Our target is an HTH cro/C1-type domain-containing protein from Oceanospirillaceae, possibly just one domain of it, and our starting design is a 93-residue minibinder.

Here is the target: MLVLDSNAGVGLLIEELYLKPTGMSASEAAELCKLPEDEFNAILRGELPMNHKRALSLSRGFNTHISFFQNYIPKETNE

And here is the starting design: MRPQSPWQKYLNALFEVYEKNGRTLSLEALEEVFRSIPESDLREMVREYGPDKFIELTIQHLAGPNMSEEERRRYYEIFLEALRKRGLIPPSQ

Here is the predicted structure of the unmutated complex.
């Protein structure tokens, strides 16, 4: 059974479900999502928390429901 | 403008049913989602990842990191049964 923390979990899902199936590079995906490549790569590595701006960018870029990424916004912080 | 991959189509269709049902998913609802996508796409997604990883990634994507362990197990069993009924994994015996 797969159990991942919020930051690592969203990175894994992007890699496995959005990049791998399409053959899209991280650079292409960052451009598609209109995110700085360094920020996108940090999200992939689980180094940045999900927030609303990032969730919006990812959902628009990947043409998916924003809720998929909003599920990973930390609820324990006041950010 | 990129077309949606089979994974993106599947995940979006699944999410729509999940939300429509009040953020729940029954065996019948999941079977309806599977019928709504090309069988060859479903088969390839399950083949490429294996049934366990296919299910785990789907559940994690659908519900996020905060689903209880009991709830995850329940959905895992629903997904296993749906795949069995489609002949994508062996019978439960």
């Amino acid at each position: 059974m797969l159990v991942l923390d919020s930051n690592a979990g969203v990175g894994l899902l992007i890699e496995e479900l959005y990049l791998k199936p399409t053959g899209m590079s991280a650079s292409e995906a960052a451009e598609l999502c209109k995110l700085p490549e360094d920020e996108f790569n940090a999200i992939l590595r689980g180094e940045l928390p999900m927030n609303h701006k990032r969730a919006l960018s990812l959902s628009r870029g990947f043409n998916t429901h924003i809720s998929f990424f909003q599920n990973y916004i930390p609820k324990e912080t006041n950010e | 403008m990129r077309p949606q991959s089979p994974w993106q189509k599947y995940l979006n269709a699944l999410f729509e049913v999940y939300e429509k049902n009040g953020r729940t998913l029954s065996l019948e609802a999941l079977e309806e989602v599977f019928r709504s996508i090309p069988e060859s796409d479903l088969r390839e997604m399950v083949r490429e990842y294996g049934p366990d990883k296919f299910i785990e990634l789907t559940i994690q994507h659908l519900a996020g990191p905060n689903m209880s362990e009991e709830e995850r197990r329940r959905y895992y069993e629903i997904f296993l049964e749906a795949l069995r009924k489609r002949g994508l994994i062996p019978p439960s015996q």

The binder sits mainly on its first and fourth helices. From helix 1, W7, L11 and F15 meet the target's L17, P21 and F68, while N12 hydrogen-bonds to its backbone. From helix 4, L57, Q60 and H61 gather around the target's L13 and L17, and K53 forms a salt bridge with its E16. Every structure and every effect on binding here is a computational prediction, not a measurement.

## Step 1: Q60A

In this binder, Q60A is predicted to boost binding greatly. Alanine, in helix 4, keeps glutamine's contact with the target's L13 and its backbone hydrogen bond to Y72. Nearby, the binder's L57 now reaches the target's L13, and H61 gains F69 and a backbone hydrogen bond to N71. A smaller side chain may let the helix settle more snugly. This design becomes the current lead.

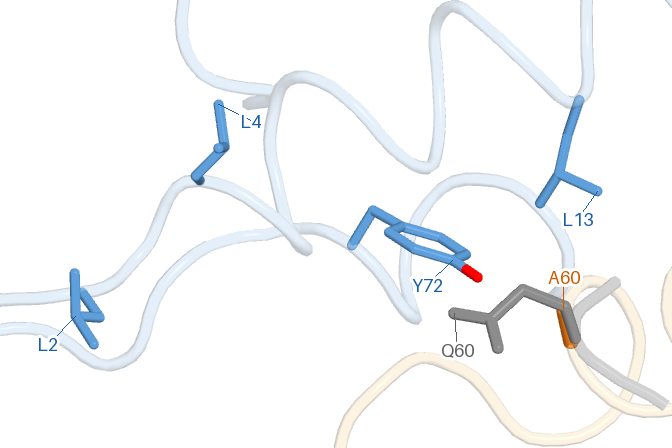
Q60A beside the target's L13 and Y72, with the old side chain gray, the new one orange and target residues blue. The close-ups each come from a single predicted structure, whose polar contacts are dashed; the text counts only contacts that most of the models share.

## Step 2: R2F and G64L

For this variant, we'd expect much weaker binding than the current lead's. Both positions lie in loops. Phenylalanine touches the target's L32 as arginine does, while leucine loses glycine's faint contact with the target's N71 and Y72. We can't separate their effects, and neither is kept.

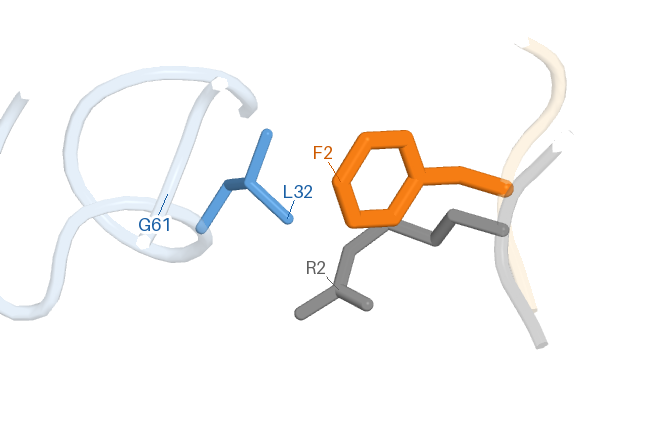
R2F with the target's L32 and G61.

## Step 3: L11S and F15W

The computed call for this helix 1 pair is a loss. Serine still touches the target's F68, and tryptophan retains phenylalanine's partners, H65, S67 and F68. Serine may offer too little hydrophobic surface, or tryptophan too much bulk. We drop both.

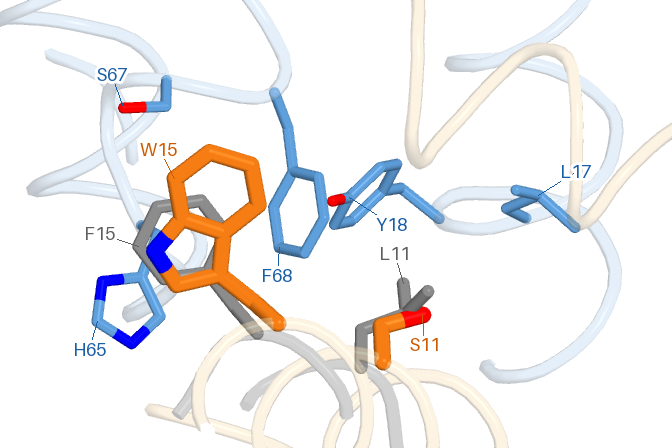
L11S and F15W near the target's H65, S67 and F68.

## Step 4: G64P

G64P is predicted to reduce binding sharply. Glycine only grazes the target's N71 and Y72, and proline grazes N71 alone. But the binder's H61 and L62 lose the target's F69 and F68, respectively. Perhaps this loop needs glycine's backbone freedom to position the end of helix 4, so glycine stays.

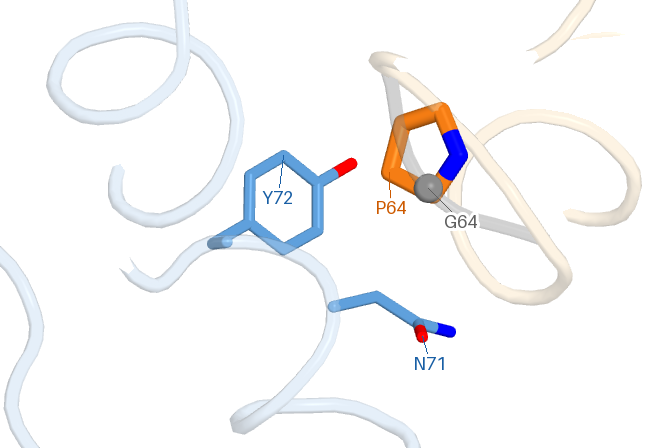
G64P beside the target's N71 and Y72.

## Step 5: L57V

With L57V, we'd expect binding to fall far below the current lead's. From helix 4, leucine spans the target's L13, E16 and L17, whereas valine reaches only L17. Valine is hydrophobic too, but it seems too short for this space. We keep leucine.

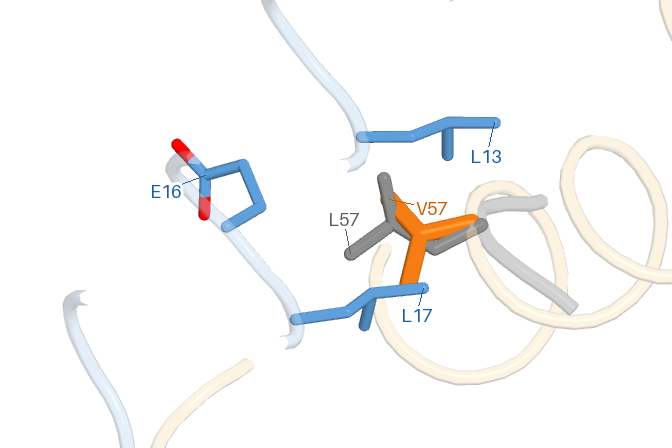
L57V against the target's L13, E16 and L17.

## Step 6: Y49K

The predicted effect of Y49K is a gain. Tyrosine, in helix 3, lies against the target's E16 and hydrogen-bonds to its backbone. Lysine does both and adds a salt bridge to that glutamate, which probably explains the improvement. The current lead now carries Q60A and Y49K.

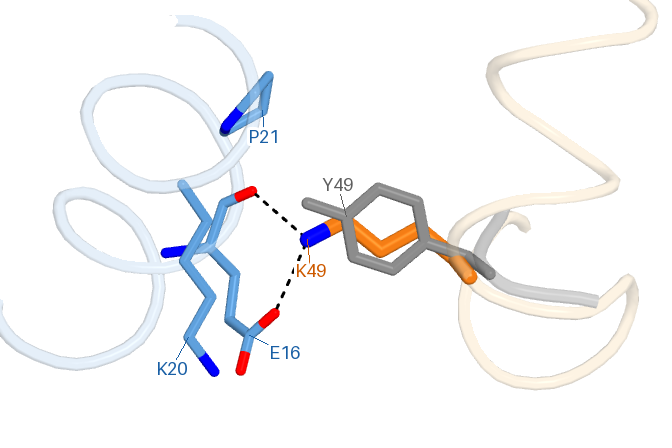
Y49K with the target's E16, K20 and P21.

## Step 7: L11D

In this binder, L11D greatly reduces predicted binding. Aspartate trades leucine's contact with the target's F68 for hydrogen bonds to Y18 and the backbone of H65. The binder's H61 also loses contact with the target's Y18 and F69. The new bonds probably can't repay the cost of putting a charge among aromatic rings, and leucine stays.

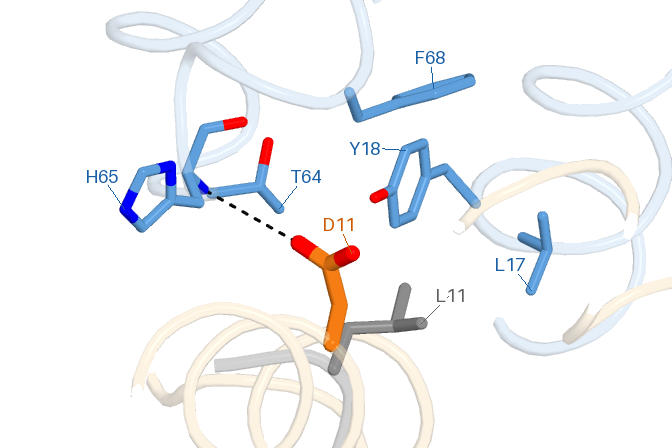
L11D among the target's Y18, H65 and F68.

## Step 8: E48P

For E48P, we'd expect weaker binding than the current lead's. Glutamate, in helix 3, just brushes the target's K20 and P21, and proline makes no lasting contact. That explains little, though proline might disturb the helix right beside the binder's K49. We leave it behind.

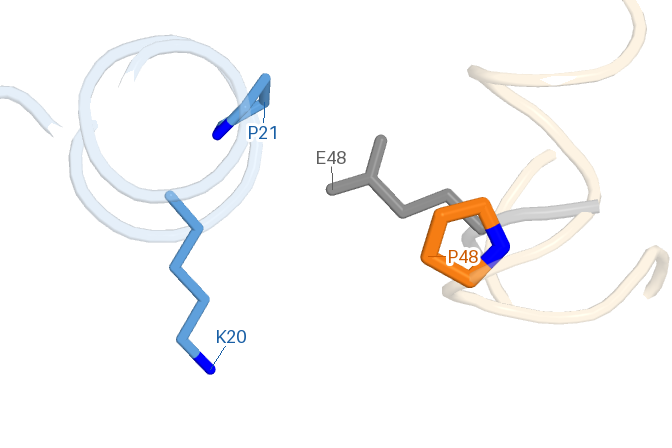
E48P near the target's K20 and P21.

## Step 9: H61M

The computed call for H61M is a large loss. Methionine meets the same target residues from helix 4: L13, L17, Y18, F68 and F69. Gone, though, are histidine's hydrogen bond to Y18 and the backbone one to N71. This site seems to want a polar ring as well as a filled space, so histidine remains.

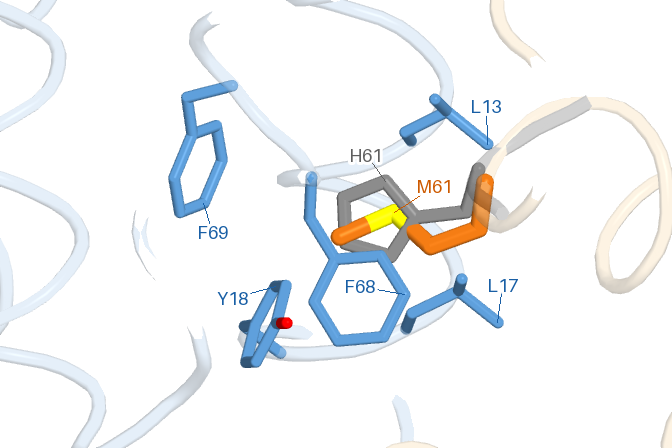
H61M surrounded by the target's L13, L17, Y18, F68 and F69.

## Step 10: E56K and A60E

Together, these helix 4 substitutions are predicted to weaken binding greatly. Lysine stays against the target's M1 and L2 but loses the hydrogen bond to L2's backbone. Glutamate at 60 keeps alanine's contacts and adds a hydrogen bond to the target's Y72, yet the binder's H61 gives up what it gained in step 1. That suggests crowding at 60, although either substitution could be responsible. Neither is kept.

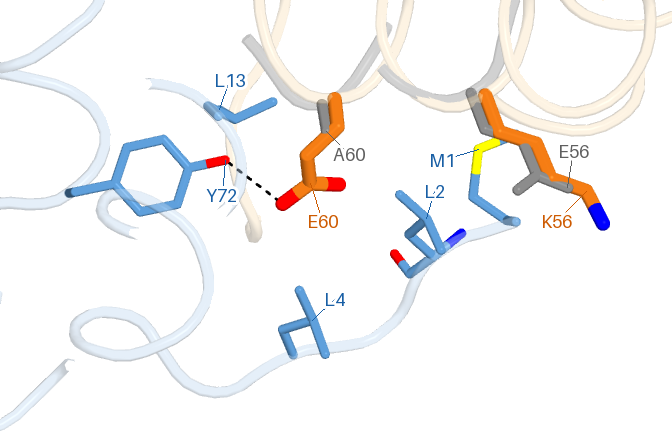
E56K and A60E with the target's M1, L2, L13 and Y72.

## Step 11: Q8P and F15M

For this helix 1 variant, we'd expect stronger binding than the current lead's. Proline keeps glutamine's contact with the target's T64, losing Y18 and a hydrogen bond to F62's backbone. Methionine retains the target's H65, S67 and F68. Farther along, the binder's E19 and R23 gain hydrogen bonds to the target's S67 and N71. The helix may sit a little differently, but we can't credit either substitution alone. Both join the current lead.

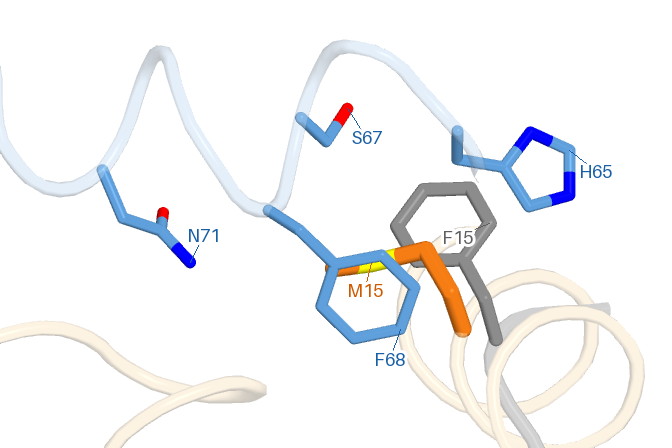
F15M beside the target's H65, S67, F68 and N71.

## Step 12: N12Q

The prediction for N12Q is a large loss. Asparagine, in helix 1, hydrogen-bonds to the target's backbone at N63 and H65 and rests against T64 and H65. Glutamine holds on to H65 alone. One extra methylene apparently puts the amide out of register with this loop, so asparagine stays.

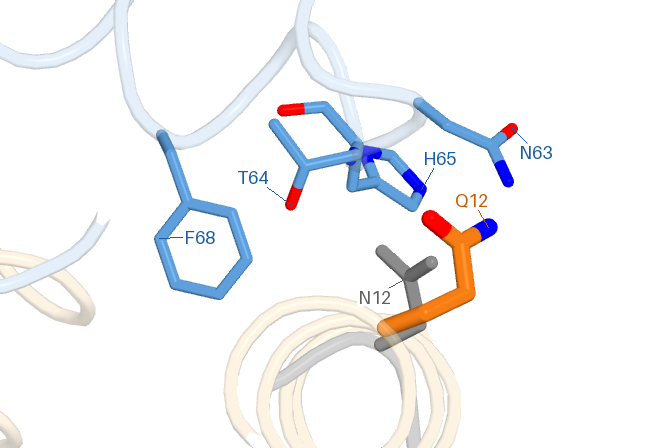
N12Q along the target's N63, T64 and H65.

## Step 13: E48F and G64S

This pair reduces predicted binding. In the current lead, E48 touches the target's P21, and phenylalanine there finds no stable partner. Serine at 64 skims the target's N71 but no longer Y72. Either the lost contact or a less flexible loop could matter, and we discard both substitutions.

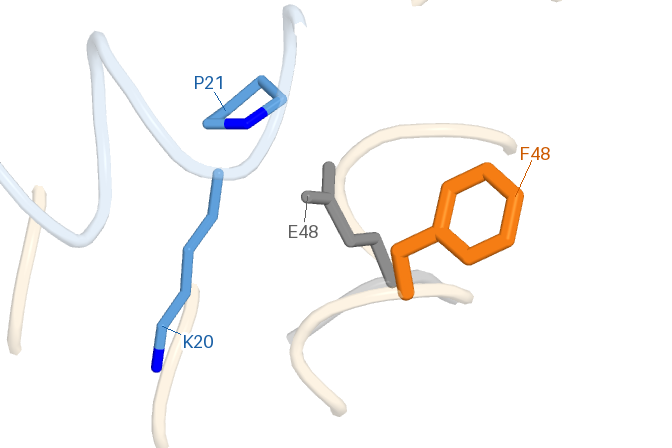
E48F near the target's K20 and P21.

## Step 14: L11I and A60G

Here we'd expect far weaker binding than the current lead's. By now L11 touches the target's Y18 and F68, and isoleucine swaps both for L17. Glycine at 60 keeps the backbone hydrogen bond to the target's Y72 but loses L13, and glycine tends to destabilize helices. Either change could hurt, and neither goes forward.

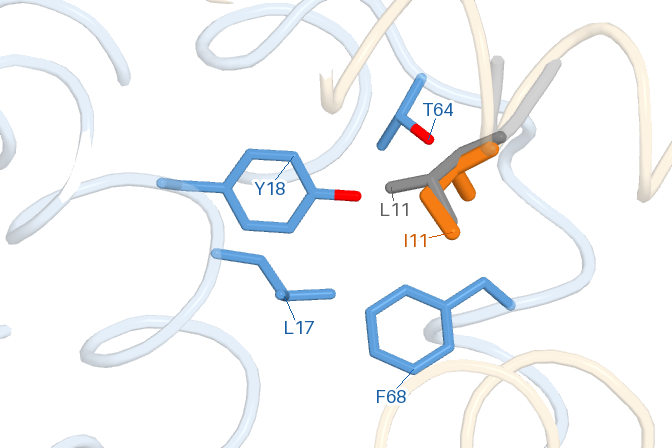
L11I with the target's L17, Y18 and F68.

## Step 15: P65I

The computed call for P65I is a loss. In the loop after helix 4, isoleucine keeps proline's contacts with the target's S6 and Y72, adding P74 and a backbone hydrogen bond with N71. Meanwhile, the binder's H61 loses its own bond to N71. Proline's rigidity may be worth more than the added contacts, and we keep it.

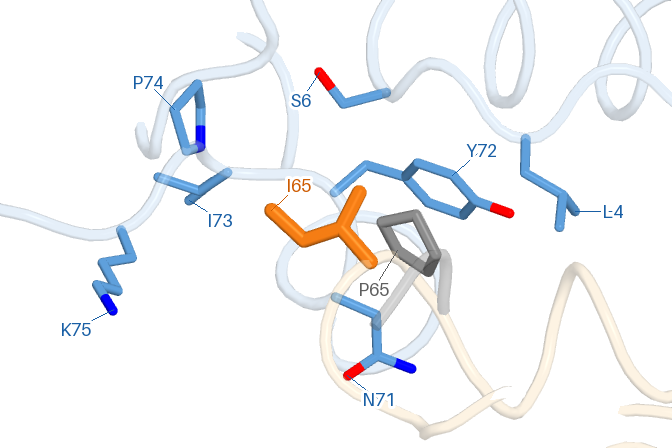
P65I among the target's S6, N71, Y72 and P74.

## Step 16: L11T

In this binder, L11T is predicted to reduce binding sharply. Threonine retains the target's F68 but loses Y18, and the binder's A60 slips off the target's L13. Like the other replacements at 11, threonine probably can't match leucine's hydrophobic reach and shape. The current lead stands.

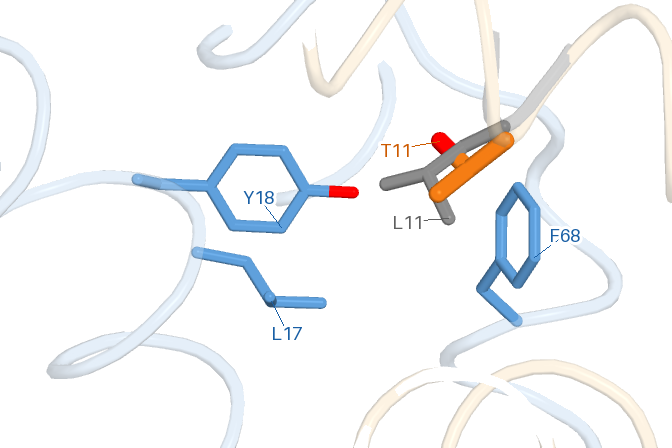
L11T beside the target's L17, Y18 and F68.

## What this target wants

The best design comes from step 11 and carries Q8P, F15M, Y49K and Q60A. It is predicted to bind far better than the start, with a confidently modelled interface.

Here is its sequence: MRPQSPWPKYLNALMEVYEKNGRTLSLEALEEVFRSIPESDLREMVREKGPDKFIELTIAHLAGPNMSEEERRRYYEIFLEALRKRGLIPPSQ

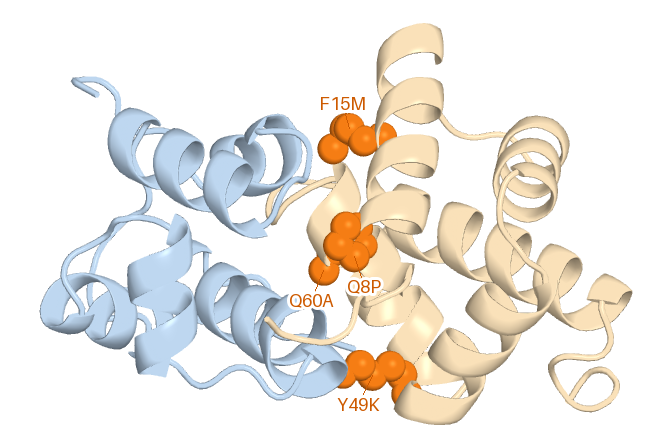
The final complex, with the target pale blue, the binder pale orange and the side chains that differ from the start as orange spheres.

The predictions favor close coverage of the target's hydrophobic patch around L13, L17, Y18, F68 and F69. On the binder, that means leucine at 11 and 57, a small alanine at 60, and histidine at 61, which both fills space and hydrogen-bonds. Around the patch, they favor asparagine at 12 for the target's backbone and lysine at 49 for its E16. Proline at 8 and methionine at 15 are favored as a pair, and the loop after helix 4 does best with G64 and P65.

They disfavor polar or beta-branched residues at 11, a shorter side chain at 57, a longer amide at 12, methionine at 61, and proline at 48 or 64. An added hydrogen bond or contact isn't enough when it comes at the expense of the fit around the binder's H61.